User: The target is an actinomycete deazaflavin-dependent oxidoreductase of the nitroreductase family: MKAAWLGLLKHSLNRVTVPLARSGRGPFALVRHVGRRSGRPYETPLLLARLGDDFVAELTYGPDVDWYRNVVAAGHCQVITGGIVHEIDRIEILPADDGLRAFGNPAAVVLRLLRRRDFRLLHVATTQSGMP
The starting design is an 87-residue minibinder: NGNASNFQKAAILFFVAIDSLIQDPSYTKKDILKLAKKIYDVVYSEAKNKREKKQAKKLYKAAQKVIKDKTKENSDAFAKAFAEIFQ
Where does it sit?

Advisor: Its first helix spans a largely hydrophobic site that includes target Pro27, Phe28, Leu47 and Tyr61. Its second helix meets target Val110, Leu113 and Leu114, and its fourth follows the target helix from Leu8 to Leu20. All structures and binding effects here are computed predictions, not measurements. Each variant is compared with the reference, the best design so far.

User: True or false: Leu35Phe is predicted to cost the binder some binding.

Advisor: True, predicted binding is lost, so the start remains the reference. In helix 2, Leu35 grazes target Leu113, whereas phenylalanine rests against target Leu114. The larger ring may fit poorly, though the contacts don't establish that.

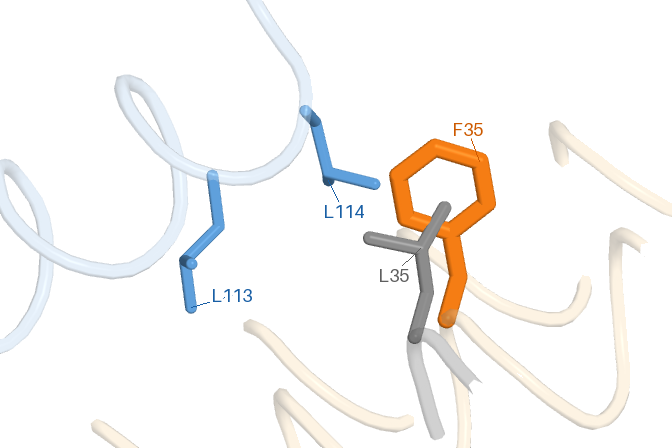
Leu35Phe beside target Leu113 and Leu114, with the old side chain gray, the new one orange and target residues blue. Throughout, dashed lines are the polar contacts of just the one model drawn; the text counts only contacts that most of the models share.

User: Judge the Leu13His variant: does predicted binding drop?

Advisor: No, it climbs sharply, and this becomes the reference. In helix 1, histidine keeps leucine's contacts with target Leu47, Ala107 and Val110 and adds Phe103. Binder Lys9 and Ala10 also reach target Pro106, and binder Val16 reaches target Leu47. The flat ring may seat the whole helix better.

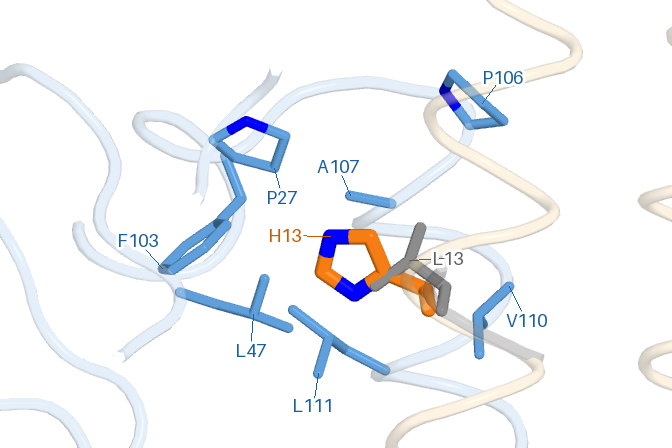
Leu13His among target Leu47, Phe103, Ala107 and Val110.

User: Does Asp19Pro show enhanced predicted affinity over the reference?

Advisor: No, comparable, so it is not kept. Proline gives up aspartate's hydrogen bond to target Tyr61, stays against target Leu9 and adds target Leu13. Proline usually strains a helix, but new nonpolar contacts may compensate.

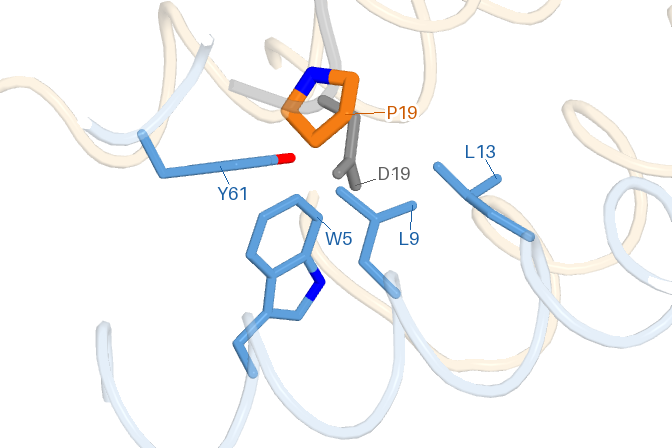
Asp19Pro near target Leu9, Leu13 and Tyr61.

User: True or false: Glu46Tyr would reduce modelled binding.

Advisor: False; modelled binding is retained, and the reference stands. Either side chain lies against target Pro106 from helix 2, so the ring finds no new partner.

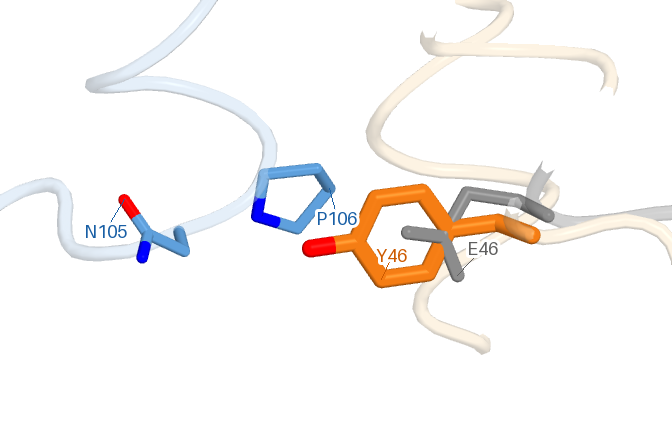
Glu46Tyr beside target Asn105 and Pro106.

User: Judge Lys72Leu: does computed binding drop?

Advisor: No, it holds steady, and the edit is set aside. In helix 4, lysine's contact with target Leu8 gives way to a light touch on target His11. Binder Phe86 loses its backbone hydrogen bond to target Arg25 but meets target Pro27.

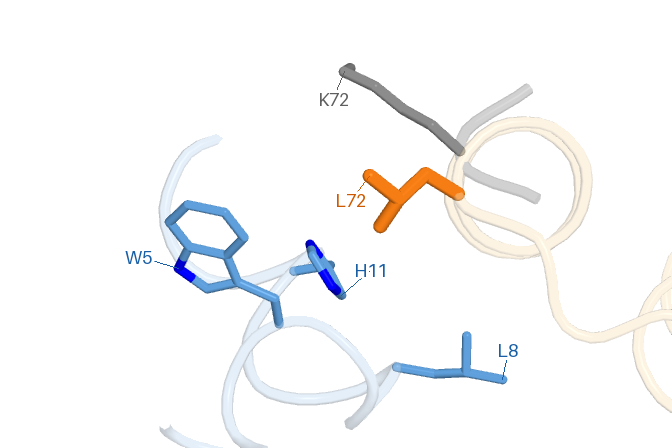
Lys72Leu near target Trp5, Leu8 and His11.

User: Is Ile22Leu expected to enhance affinity?

Advisor: No, expected affinity is comparable, and Ile22 stays. Isoleucine sits against target Leu9, while leucine only skims target Trp5 and Leu9, suggesting that this contact contributes little.

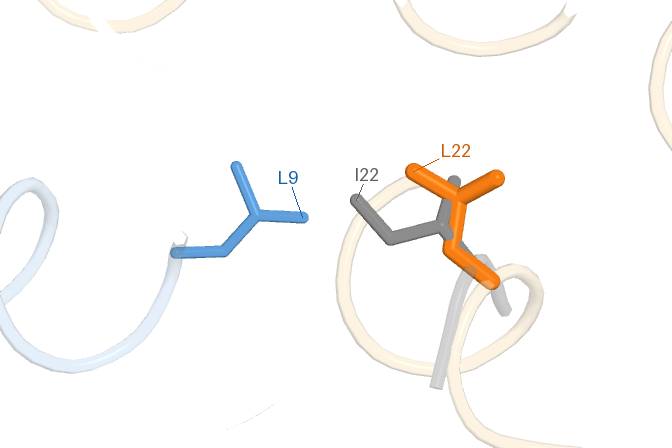
Ile22Leu beside target Leu9.

User: True or false: Ile39Thr would cost some predicted binding.

Advisor: False; it is retained, with no change of reference. Threonine keeps this helix 2 position against target Val110 and trades target Leu114 for Leu113. Branched like isoleucine, it may preserve enough of the packing.

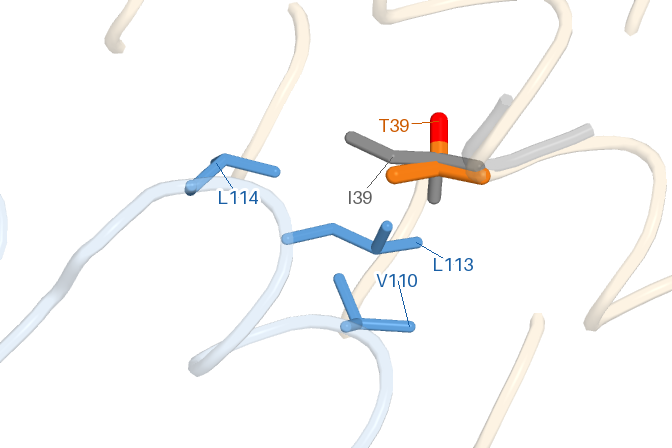
Ile39Thr facing target Val110, Leu113 and Leu114.

User: Judge Ser75Ile: does modelled binding fall?

Advisor: No, it stays level, and Ser75 remains. Serine touches target Leu9, and isoleucine adds target Leu8. However, binder Asp19 leaves target Leu9 and binder Ala79 leaves target Ser12, possibly cancelling any benefit.

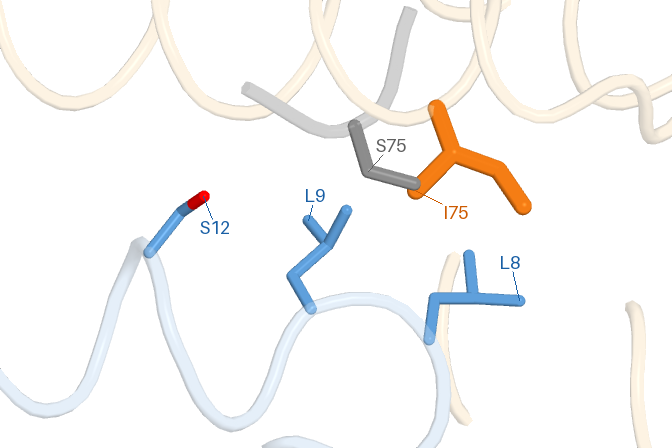
Ser75Ile beside target Leu8, Leu9 and Ser12.

User: Does Leu21Asp show enhanced computed affinity?

Advisor: No, it is greatly diminished, and the edit is discarded. In helix 1, leucine nestles against target Leu114, whereas aspartate forms a salt bridge with target Arg116. Binder Val16 also loses target Leu47. The ion pair probably cannot repay the lost hydrophobic packing and the cost of stripping water from a charge.

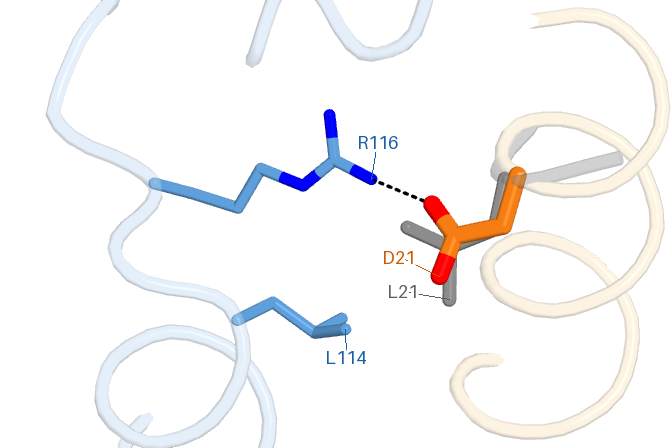
Leu21Asp near target Leu114 and Arg116.

User: True or false: Lys9Ile together with Phe15Ala would weaken predicted binding.

Advisor: False; the pair gains predicted binding, and both edits join His13 in the reference. Isoleucine meets target Pro106 as lysine does, while alanine retains little of phenylalanine's contact with target Leu13. Binder Asp19 now reaches target Lys10 and Leu13, hydrogen bonding to the Lys10 backbone. A nonpolar partner may suit the proline, or less bulk may let the helix settle, but neither edit can be credited alone.

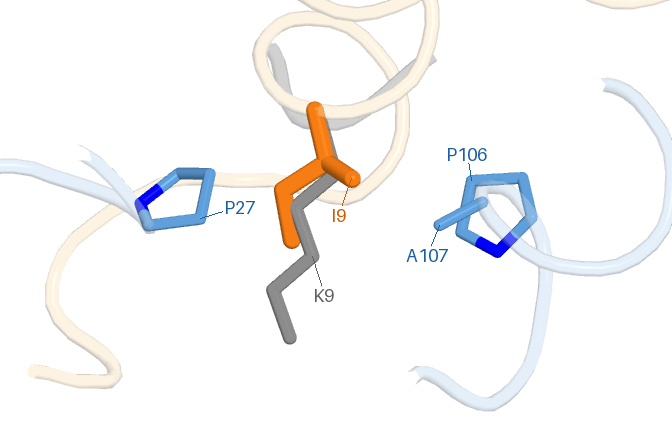
Lys9Ile near target Pro27, Pro106 and Ala107.

User: Judge Phe82Leu: is binding expected to drop?

Advisor: No, it is expected to hold, and the reference keeps Phe82. The ring in helix 4 spans target Leu13, Val16 and Phe28, while leucine reaches only Val16. The extra reach appears dispensable.

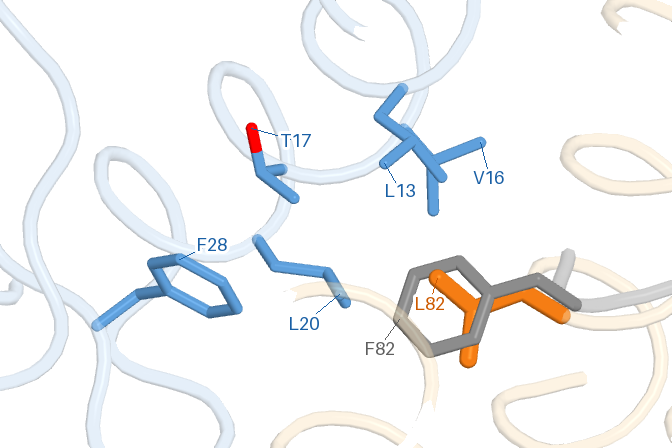
Phe82Leu among target Leu13, Val16 and Phe28.

User: Do Asn1His and Asn3His together enhance modelled affinity?

Advisor: No, it is comparable, and neither is kept. In the binder's opening loop, position 1 retains a hydrogen bond to target Gly24 that uses only backbone atoms. Position 3 loses merely glancing contact with target Gly24, Arg25 and Gly26.

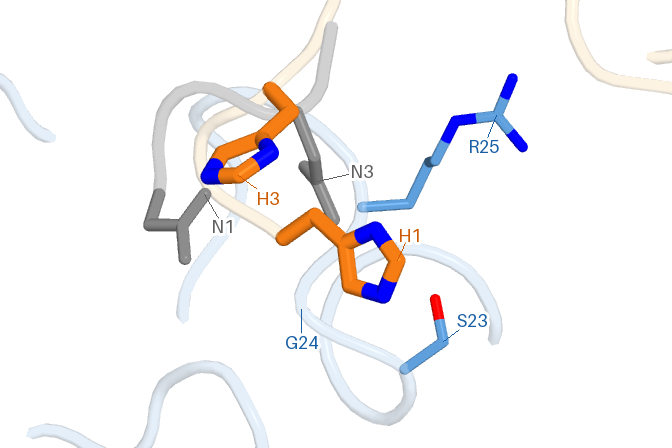
Asn1His and Asn3His near target Ser23, Gly24 and Arg25, with the old binder overlaid on the new pose.

User: True or false: Ala17Ser would sacrifice computed binding.

Advisor: False; computed binding is retained, and Ala17 stays. Alanine brushes target Leu114, and the similarly small serine brushes target Val110 and Leu114. Binder Leu35 and Val42 gain contacts on that patch without evident benefit.

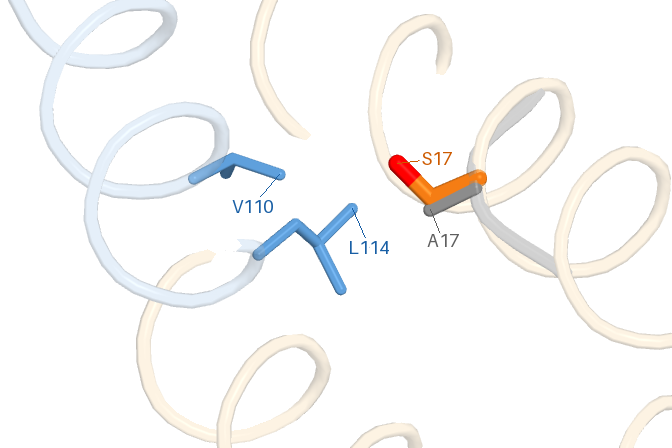
Ala17Ser beside target Val110 and Leu114.

User: Judge Phe78Asp: does predicted binding drop?

Advisor: Yes, it drops steeply, so the reference is unchanged. From helix 4, phenylalanine covers target Leu9 and Leu13, while aspartate makes no lasting target contact. Binder Asp19 also loses its hold on target Lys10. A short, charged side chain is probably a poor match for these leucines.

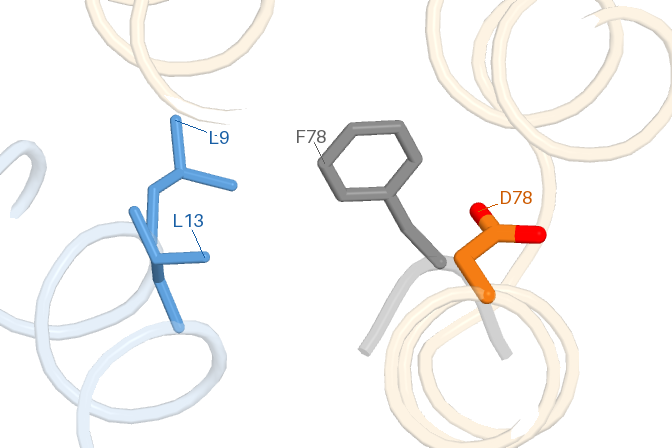
Phe78Asp facing target Leu9 and Leu13.

User: Does the variant with Asn3Asp and Asp19Ile show enhanced predicted affinity?

Advisor: No, diminished, and both edits are dropped. Position 3 still skims the target loop around Arg25. Ile19 stays against target Leu9, Lys10 and Leu13 but loses the hydrogen bonds to target Tyr61 and the Lys10 backbone. That may matter, yet Asp19Pro gives up the Tyr61 bond harmlessly in an earlier reference, and the effect of Asn3Asp cannot be separated out.

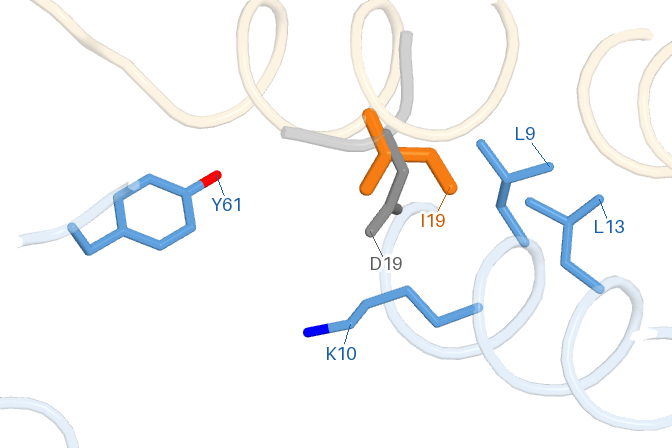
Asp19Ile among target Leu9, Lys10, Leu13 and Tyr61.

User: True or false: Ile12Ser would cost the binder some modelled binding.

Advisor: False; it gains modelled binding and becomes the reference. Both side chains touch target Pro27, Phe28 and Leu47, so the direct contacts don't explain the gain. Binder Ala4 now meets target Gly26 and Pro27, and binder Ala15 meets target Leu13, suggesting that a smaller residue lets helix 1 sit closer.

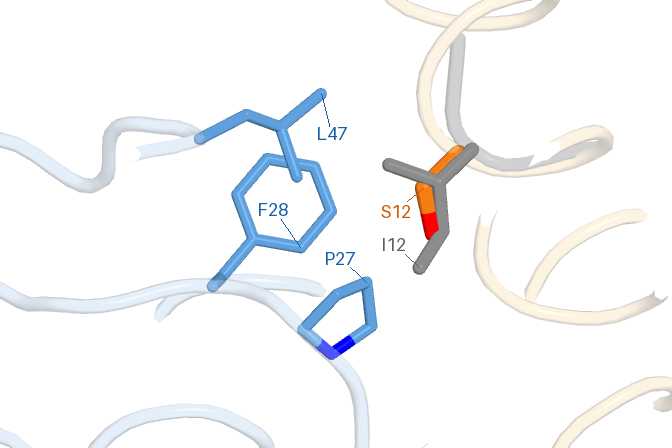
Ile12Ser against target Pro27, Phe28 and Leu47.

User: Judge Asn1Leu with Ile39Leu: does computed binding decline?

Advisor: No, it holds steady, and neither edit is adopted. Where Asn1 only grazes the surface, Leu1 lies against target Pro27, Phe28, Leu48, Arg50 and Phe55. Leu39 adds target Leu113 to Val110 and Leu114. Meanwhile binder Ala4, Ser12 and Ala15 lose target Pro27, Leu47 and Leu13 respectively, perhaps offsetting the gains.

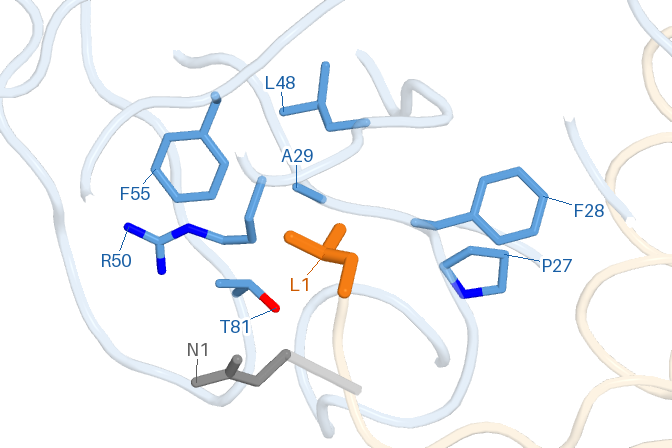
Asn1Leu near target Pro27, Phe28, Leu48, Arg50 and Phe55.

User: Which design is best overall?

Advisor: The one carrying Lys9Ile, Ile12Ser, Leu13His and Phe15Ala. It is predicted to bind far better than the start, with a confidently modelled interface. Its sequence is: NGNASNFQIAASHFAVAIDSLIQDPSYTKKDILKLAKKIYDVVYSEAKNKREKKQAKKLYKAAQKVIKDKTKENSDAFAKAFAEIFQ

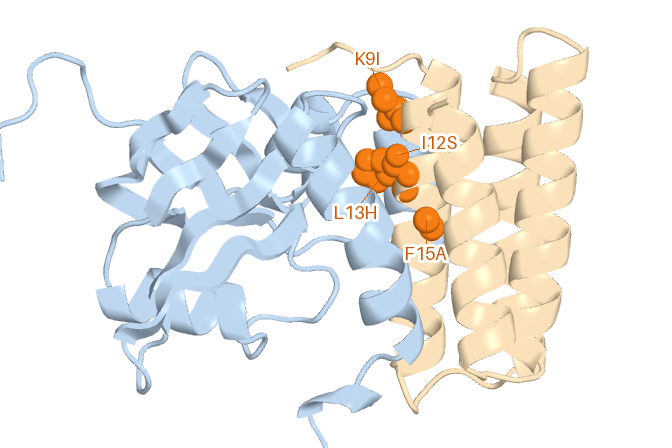
The final complex, with the target pale blue, the binder pale orange and side chains that differ from the start as orange spheres.

User: What does this target want from a binder?

Advisor: The predictions favor histidine over leucine at binder position 13, against target Leu47, Phe103, Ala107 and Val110. They also favor hydrophobic anchors, with binder Leu21 on target Leu114 and binder Phe78 on target Leu9 and Leu13. Along helix 1, they prefer a small serine at 12 and, as a pair, isoleucine at 9 with alanine at 15. Binder Asp19 supplies hydrogen bonds, though their importance is uncertain.

They argue strongly against aspartate at either hydrophobic anchor, even when it forms a salt bridge, and also against phenylalanine at 35 and Asn3Asp combined with Asp19Ile. The edits at binder positions 1, 17, 22, 39, 46, 72, 75 and 82 leave predicted binding about level, so added contact alone is no reason to expect a gain.